Target, nucleoside 2-deoxyribosyltransferase from an Actinomycetes bacterium: MAERDEVARARALFHSSYCRRMSRVYLAGPPYAEEYRRRADALVRELGWEPVDPMRRDFRAQTEGHEAEIVDGDLAEIDSCDAVLAAFASPDEGTAMEAWYAHSLGKRVVAYTGGTPPHPWTVYVSDAVHADLERAVRALARR

Starting nanobody: EVQLVESGGGVVQPGGSLRLSCVASRIISDIKLMAWYRQTPGNQRDWLATIVTESNKLYADSVKGRFTVSRDNAKNTVYLQMNSLRPEDTALYYCRDVRRQYWGQGTLVTVSS

The two are predicted to dock like this:
């Protein structure tokens, strides 16, 4: 009885530590899609995940001469994440490149279309495609 | 072929410091985008830090202010300075070449009283 209680407590402590490790999702989308980024950030946090928004390292006013550093930073952040949420409501070269990069790494890619018909490339690289943002965010947790 | 070799792990008391090193092979190593991860048994690898440039370093919240990533290009080496170590920092620590997608073999850090 007492020995089993200690094992149960040990399992609970181990399980609790494991459950505190938040999954991380990269928020890919057009640089100026501010409503998307704000809504996605909130929904991802409600899911219990950590949103990684590349616009926190905003270089828009200083892009010239910093292209490699900007891209390398984005690649590193995608590399550090468990998944990518990609907004394809409007065309964006960077979003498409980042979705492909994550796909090539075997990471989960979920596309949010906002009702825009998805391009064949969007369908190809994505594990799930949703017109609704809340449904797209919930799909991050699926295998 | 890139080889990444971590070293500097060991046993340290809580509050102590360690400096990890990651040496990349000379033959194909031009270290650019390097990161540190750690892993406990039965868990995913957790990202800790990335060096993009000397003035552009990224840190996980759990290690900000305690860990510092740096690079010595002459030695083809990346470092992780770990200060104010805690028991929960006990893990196998990995170096990663992000562009080439290689992992090192890991170096064990044990923080125990």
């Amino acid at each position: 009885m007492a020995e089993r209680d200690e094992v149960a407590r040990a399992r609970a402590l181990f399980h609790s530590s494991y459950c505190r490790r938040m999954s991380r999702v990269y928020l890919a989308g057009p640089p100026y899609a501010e409503e998307y980024r704000r809504r996605a950030d909130a929904l991802v946090r409600e899911l219990g995940w950590e949103p990684v928004d590349p616009m926190r390292r905003d270089f828009r006013a200083q892009t010239e001469g910093h292209e490699a550093e900007i891209v390398d930073g984005d690649l590193a952040e995608i590399d550090s994440c468990d998944a990518v949420l990609a907004a394809f409501a409007s065309p964006d070269e960077g979003t498409a490149m980042e979705a492909w990069y994550a796909h090539s790494l075997g990471k989960r890619v979920v596309a949010y279309t906002g009702g825009t018909p998805p391009h064949p490339w969007t369908v190809y690289v994505s594990d799930a495609v949703h017109a609704d943002l809340e449904r797209a965010v919930r799909a991050l947790a699926r295998r | 072929e890139v080889q990444l070799v971590e070293s500097g792990g060991g046993v340290v008391q809580p509050g102590g410091s360690l400096r990890l090193s990651c040496v990349a092979s000379r033959i194909i190593s031009d270290i650019k985008l390097m990161a540190w991860y750690r892993q406990t048994p039965g868990n995913q690898r957790d990202w800790l830090a990335t060096i993009v440039t000397e003035s552009n370093k990224l840190y996980a919240d759990s290690v900000k202010g305690r860990f510092t990533v740096s690079r010595d290009n002459a030695k083809n080496t990346v470092y992780l300075q770990m200060n104010s170590l805690r028991p929960e920092d006990t893990a196998l620590y990995y170096c990663r070449d992000v562009r080439r997608q290689y992992w090192g073999q890991g170096t064990l850090v044990t923080v125990s009283s």

The site is a largely helical, acidic face of the target. Glu69, Asp72 and Asp79 run along it, with small Gly73 and Ala76 between them and Tyr101, Ser104 and Leu105 on another helix. Residues are numbered sequentially along each chain, without an antibody numbering scheme.

The starting nanobody meets the target's Glu69 with CDR2 and covers Asp72 and Ala76 with Leu33 of CDR1. From CDR3, Arg96 and Arg99 form salt bridges with Asp79 and Asp72. In the framework, Tyr37 hydrogen-bonds to the target's Asp79, Asp46 pairs with Arg21, and Trp47 rests against Arg24 and Ser80.

All structures here are computed, and every effect on binding is an estimate that no experiment has checked. Each mutant is built on and compared with the incumbent, the best design so far.

## Mutant 1: L33W, R96N, R99K

With L33W, R96N and R99K together, the nanobody is far less likely to bind, by the model. No reliable pose emerges, so the new contacts are unknown. The original residues touched the target's Asp72, Ala76 and Asp79. Added bulk at 33, lost charge at 96 or a changed cation at 99 could each be responsible.

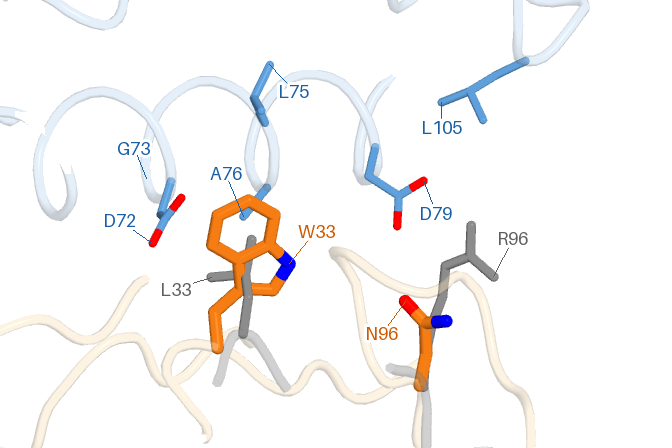
L33W and R96N near the target's Asp72, Ala76 and Asp79, with old side chains gray, new ones orange and target residues blue. Only one of the repeated predictions is pictured each time, with dashes for its possible hydrogen bonds; the text follows the consensus of the predictions, so the two can differ.

## Mutant 2: R99Y

R99Y, in CDR3, makes binding much less likely in the model. Arg99 formed a salt bridge with the target's Asp72, and with tyrosine the complex cannot be placed with confidence. A neutral ring is plausibly a poor substitute for a flexible cation beside this carboxylate.

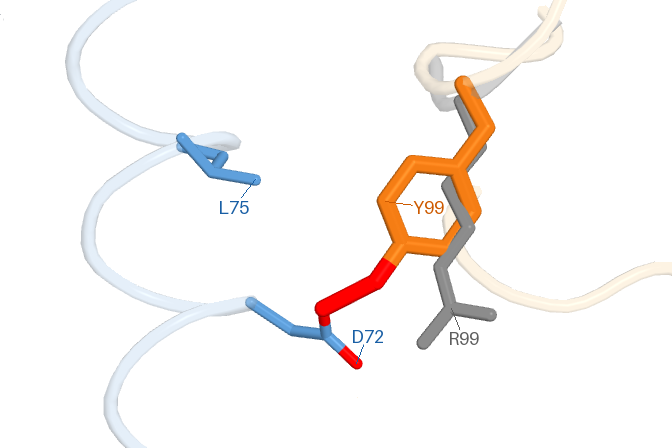
R99Y with the target's Asp72 and Leu75.

## Mutant 3: T50P, V52S, T53V

The CDR2 mutations T50P, V52S and T53V sharply lower the predicted likelihood of binding. Thr50 lay against the target's Ala76, Val52 against Glu69 and Asp72, and Thr53 hydrogen-bonded to Glu69. The mutant has no dependable pose. Proline may distort the backbone, serine offers less nonpolar surface and valine lacks a hydroxyl, but these effects cannot be separated.

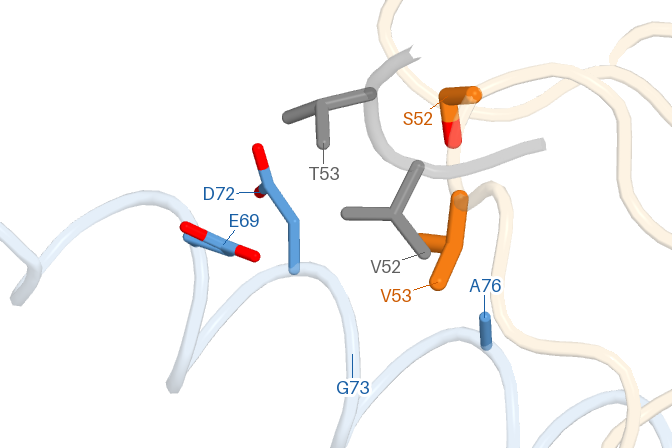
V52S and T53V beside the target's Glu69, Asp72, Gly73 and Ala76.

## Mutant 4: N56L

N56L, also in CDR2, is more likely to bind, by the model. Asn56 hydrogen-bonded to the target's Glu69, while leucine keeps only the packing contact. Elsewhere, the binder's Val52 reaches Gly73 and Thr40 meets Phe14, though Leu33 loses Ala76. An exposed hydrogen bond competes with water and may be worth less than nonpolar contact or the small resettling around it. This mutant becomes the incumbent.

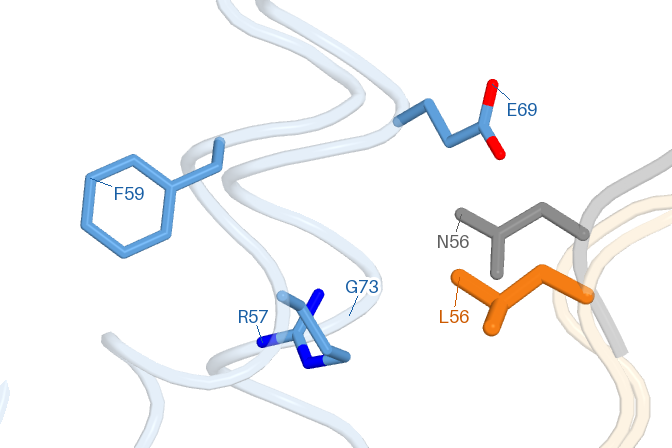
N56L among the target's Arg57, Phe59, Glu69 and Gly73.

## Mutant 5: V98I

V98I leaves the modeled chance of binding about where it was. In CDR3, Val98 touched the target's Asp79, and the longer isoleucine also reaches Ala76. Meanwhile, the binder's Thr40 and Pro41 lose contact with Phe14. The extra carbon seems to fit without a net benefit, and the incumbent stays.

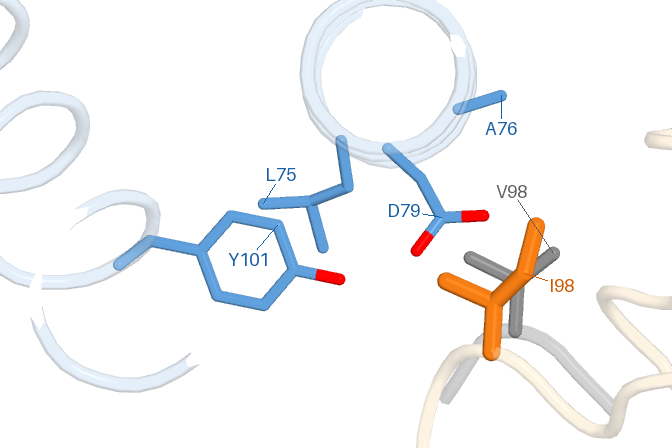
V98I with the target's Leu75, Ala76, Asp79 and Tyr101.

## Mutant 6: T53S, V98I, Q101R

Combining T53S, V98I and Q101R gives a nanobody that the model finds more likely to bind. Gln101 in CDR3 simply rested on the target's Leu105. Arginine keeps that contact and hydrogen-bonds to both the backbone and side chain of Ser104. Ile98 again spans Ala76 and Asp79, Ser53 only grazes Glu69 where threonine packed against it, and the Phe14 contacts go.

Since V98I alone was neutral, the long reach and hydrogen-bond donors of Arg101 are an attractive explanation, though this mutant does not isolate them. All three mutations pass into the new incumbent.

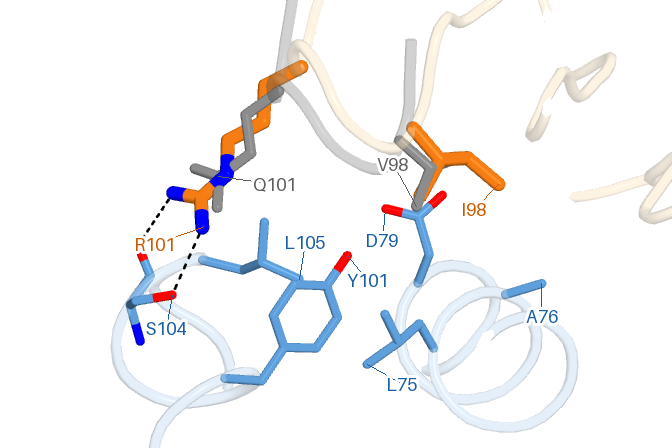
Q101R and V98I near the target's Ala76, Asp79, Ser104 and Leu105.

## Mutant 7: L33K, L56F, R101H

For L33K, L56F and R101H, predicted binding becomes far less likely. Leu33 sat against the target's Asp72, Leu56 against Glu69 and Arg101 against Ser104 and Leu105. The model now finds no trustworthy arrangement. Lysine might seem to suit Asp72, but with all three loops altered, its effect is unknown. The incumbent is kept.

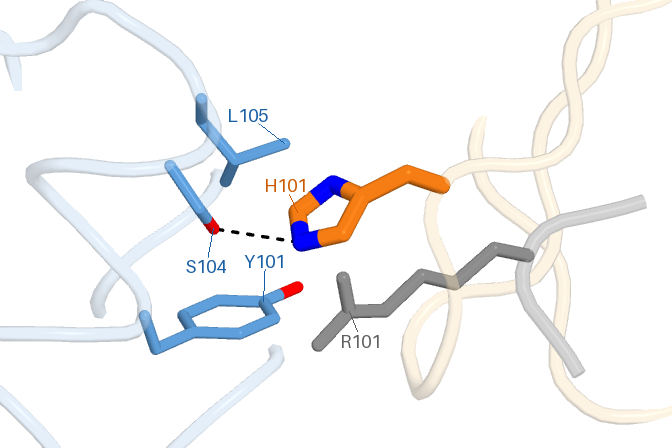
R101H beside the target's Tyr101, Ser104 and Leu105.

## Mutant 8: T50S, S53A, R96Y

The mutant carrying T50S, S53A and R96Y is about as likely to bind as the incumbent, by the model. Tyr96 still lies against the target's Asp79 but cannot form arginine's salt bridge. Ser50 keeps only a faint contact with Ala76, position 53 stays marginal to Glu69, and the binder's Leu56 loses its packing there. The salt bridge therefore looks dispensable, at least in this combination. None of these mutations is kept.

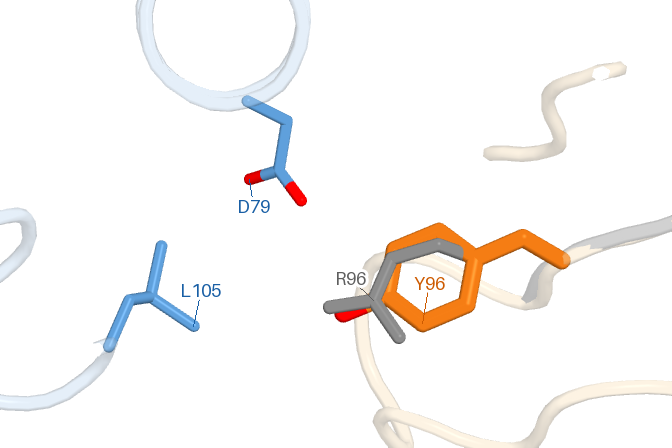
R96Y near the target's Asp79 and Leu105, with the old binder laid onto the new pose.

## Mutant 9: I98S

With I98S, the model rates binding as far less likely. Ile98 covered the target's Ala76 and Asp79, whereas serine contacts and hydrogen-bonds to the target's Tyr101. The pose shifts: the binder's Trp47 and Thr50 move onto Asp79, Tyr37 loses its bond to that residue's backbone, and Asp46 parts from Arg21. A branched nonpolar side chain at 98 appears to hold the nanobody in register, and new polar contacts do not make up for it.

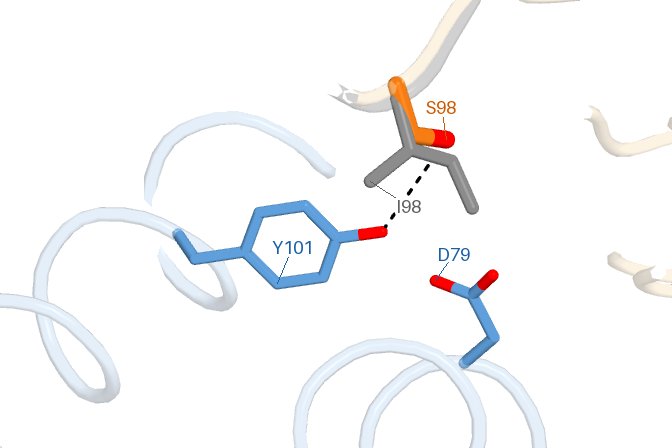
I98S with the target's Asp79 and Tyr101, the old binder laid onto the new pose.

## Mutant 10: K32H, T50Y, L56P

K32H, T50Y and L56P together bring a steep fall in the computed likelihood of binding. Lys32 in CDR1 only brushed the target's Asp72, while Thr50 met Ala76 and Leu56 met Glu69. No convincing pose remains. Tyrosine could crowd the helix and proline could reshape CDR2, but neither is tested alone.

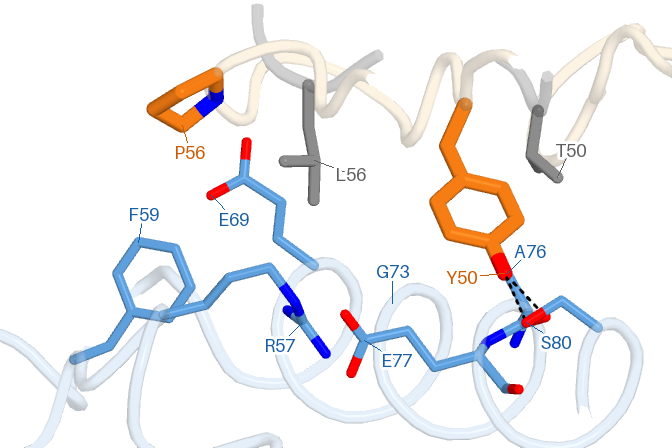
T50Y and L56P facing the target's Arg57, Glu69, Gly73, Ala76 and Ser80.

## Mutant 11: K32H

On its own, K32H makes no real difference to predicted binding. Histidine rests against and hydrogen-bonds to the target's Asp72, which lysine scarcely reached, yet the closer contact brings no gain. This suggests that the previous mutant's loss came from its CDR2 mutations. The incumbent retains Lys32.

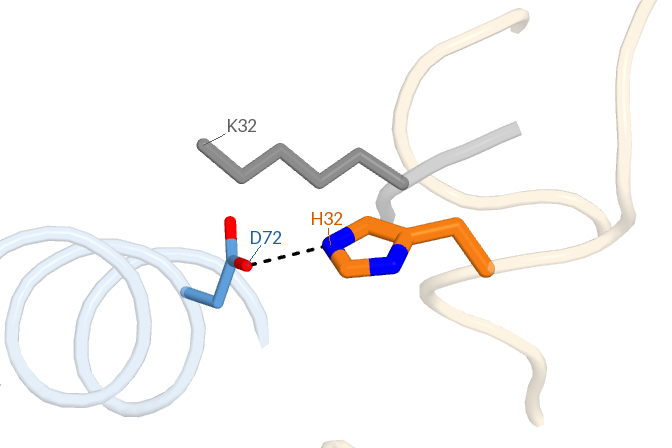
K32H beside the target's Asp72.

## Mutant 12: L56R

L56R is less likely to bind, according to the model. Leucine lay against the target's Glu69, but arginine, instead of pairing with that acid, ends up close to the target's Arg57. The binder's Thr50 also loses Ala76, while Thr40 regains Phe14. Charge repulsion is a reasonable inference: even an acidic face has spots that do not suit a cation.

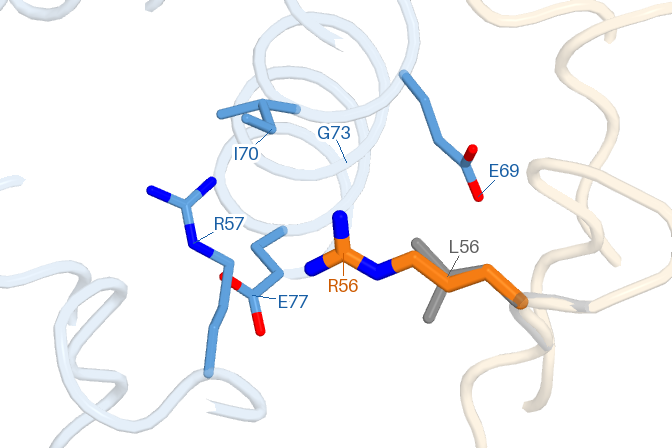
L56R near the target's Arg57, Glu69 and Glu77, with the old binder laid onto the new pose.

## Mutant 13: R101F

R101F lowers the modeled likelihood of binding. Phenylalanine keeps contact with the target's Leu105 and adds the target's Tyr101, but it cannot hydrogen-bond to Ser104. Those polar contacts seem to be worth more than the aromatic packing, which supports a role for Arg101 in the gain of mutant 6.

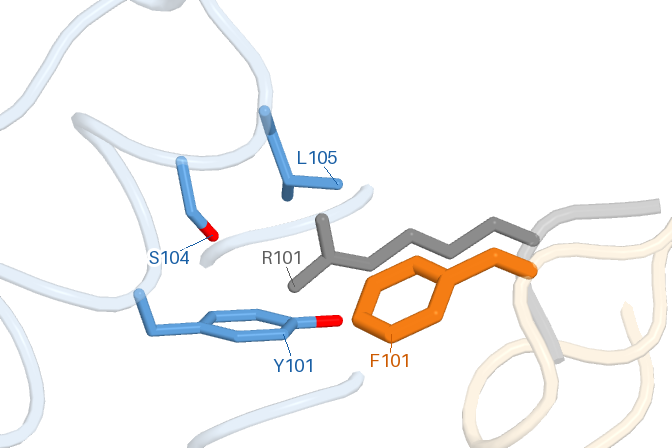
R101F with the target's Tyr101, Ser104 and Leu105.

## Mutant 14: L33W

By the model, L33W alone makes the nanobody far less likely to bind. Leu33 sat against the target's Asp72, and tryptophan leaves no well-defined pose. The indole is probably too large for the space against the helix. This mutation could also account for the result of mutant 1, although the background differs.

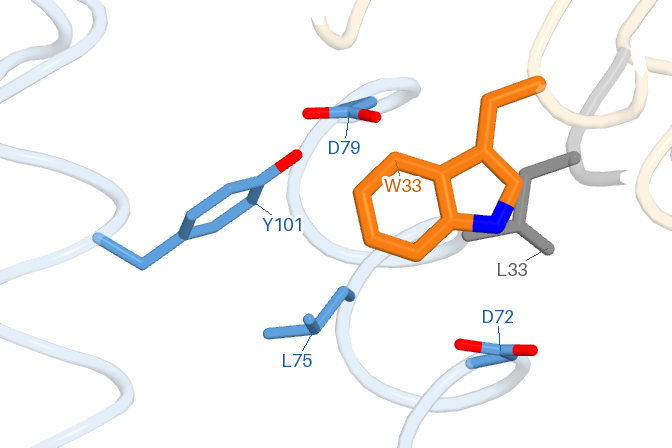
L33W among the target's Asp72, Leu75, Asp79 and Tyr101.

## Mutant 15: I31L

I31L, in CDR1, raises the predicted chance of binding. Neither isoleucine nor leucine makes a lasting contact with the target, and the binder's Thr50 loses its contact with Ala76, so the contacts do not explain the gain. An indirect effect on loop shape is possible. This mutant takes over as the incumbent.

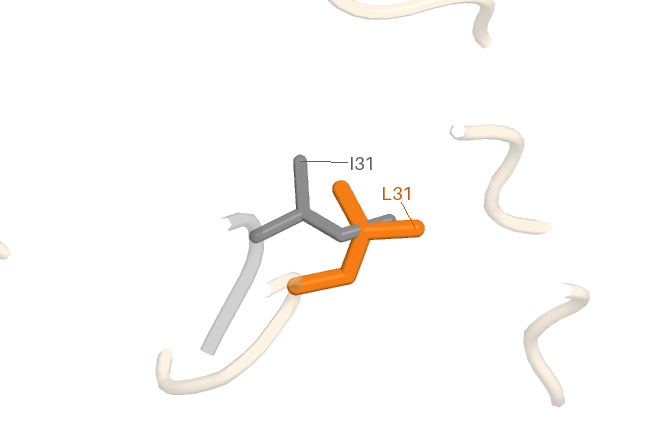
I31L, with the old binder laid onto the new pose and no target residue close enough to draw.

## Mutant 16: S53A, S55R, L56F

With S53A, S55R and L56F in CDR2, binding is much less likely in the model. Position 53 stays clear of the target, and Arg55 loses the light touch that serine had on Glu69. Phe56 settles against the target's Arg57, whereas leucine skimmed Arg57, Glu69 and Gly73.

The binder's Arg99 regains a salt bridge to Asp72, but Lys32 loses the one it makes in the incumbent. Leu33 also leaves Ala76, and Val52 leaves Gly73. The larger side chains may pry the loops off the helix, though no single mutation can be blamed.

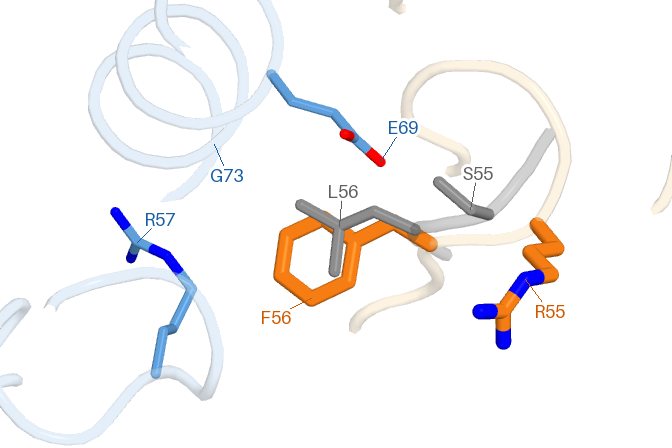
L56F and S55R near the target's Arg57, Glu69 and Gly73.

## Mutant 17: I98W

I98W greatly reduces the likelihood of binding, as modeled. Tryptophan gives up isoleucine's contacts with the target's Ala76 and Asp79 and only grazes the target's Tyr101. The nanobody shifts, breaking the hydrogen bonds from its Tyr37 to Asp79 and bringing Leu33 onto Leu75 and Trp47 onto Asp79. Serine caused a similar displacement, so position 98 seems to need a particular size as well as nonpolar character.

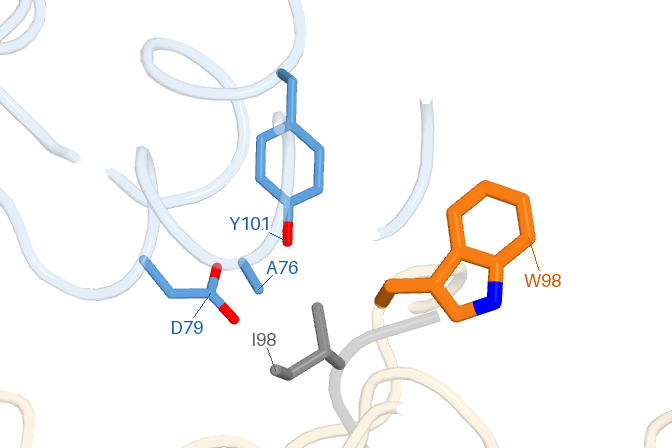
I98W beside the target's Ala76, Asp79 and Tyr101.

## Mutant 18: L33A

The L33A mutant is far less likely to bind, by the model. Leucine bridged the target's Asp72 and Ala76, while alanine reaches only Asp72. The pose moves, with the binder's Thr50 and Leu58 coming onto Ala76, Lys32 losing its salt bridge and Tyr37 losing its bonds to Asp79. Taken with L33W, this suggests that leucine fills a space that alanine leaves empty and tryptophan overfills.

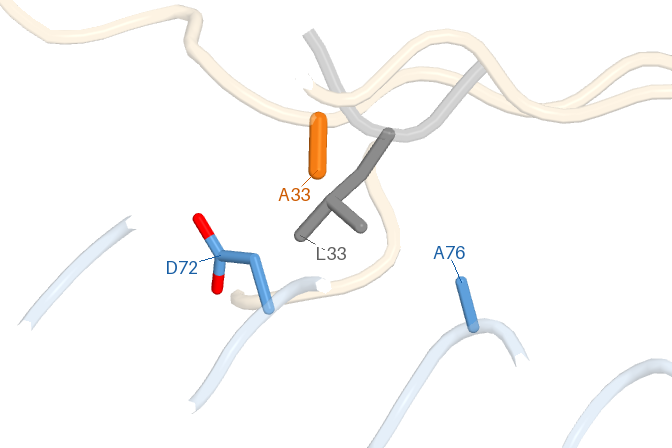
L33A with the target's Asp72 and Ala76.

## What the predictions favor

The best design is mutant 15, which carries I31L, T53S, N56L, V98I and Q101R. Its interface is confidently predicted, and by the model it is far more likely to bind than the starting nanobody.

Final nanobody: EVQLVESGGGVVQPGGSLRLSCVASRIISDLKLMAWYRQTPGNQRDWLATIVSESLKLYADSVKGRFTVSRDNAKNTVYLQMNSLRPEDTALYYCRDIRRRYWGQGTLVTVSS

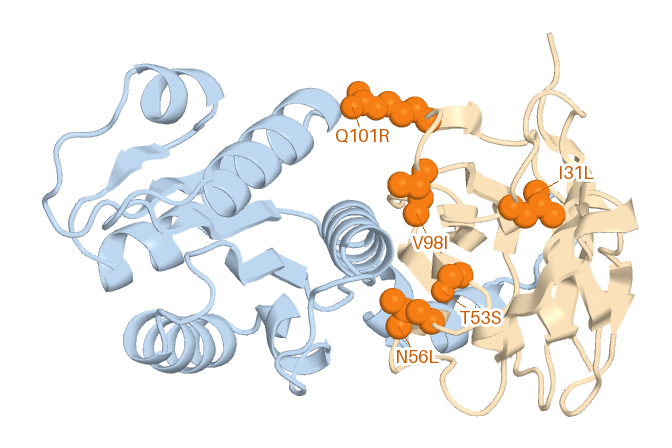
The final complex, with the target pale blue, the binder pale orange and side chains that differ from the start as orange spheres.

The predictions favor medium-sized aliphatic side chains against the helix bearing the target's Asp72, Ala76 and Asp79: leucine at binder position 33 and isoleucine or valine at 98. Val52 extends that surface over Gly73. Leucine is also preferred at 56, and at 31 for reasons the contacts do not reveal.

Polar contacts surround this core. Arginine at binder position 101 is favored over phenylalanine, apparently because it reaches the target's Ser104. Lys32 pairs with Asp72, though histidine did as well when tried, and Arg96 pairs with Asp79, though tyrosine was tolerated in one combination. The framework's Tyr37, Asp46 and Trp47 were never mutated but keep their starting contacts in the final design, and the bond from Tyr37 to the Asp79 backbone is lost whenever the pose shifts.

The model argues against tryptophan or very small residues at 33 and 98, and against a positive charge at 56, near the target's Arg57. It also disfavors tyrosine in place of Arg99, tested while that residue still paired with Asp72. Above all, it favors a close fit that holds the nanobody in register, since new contacts that came with a shifted pose never repaid what was lost.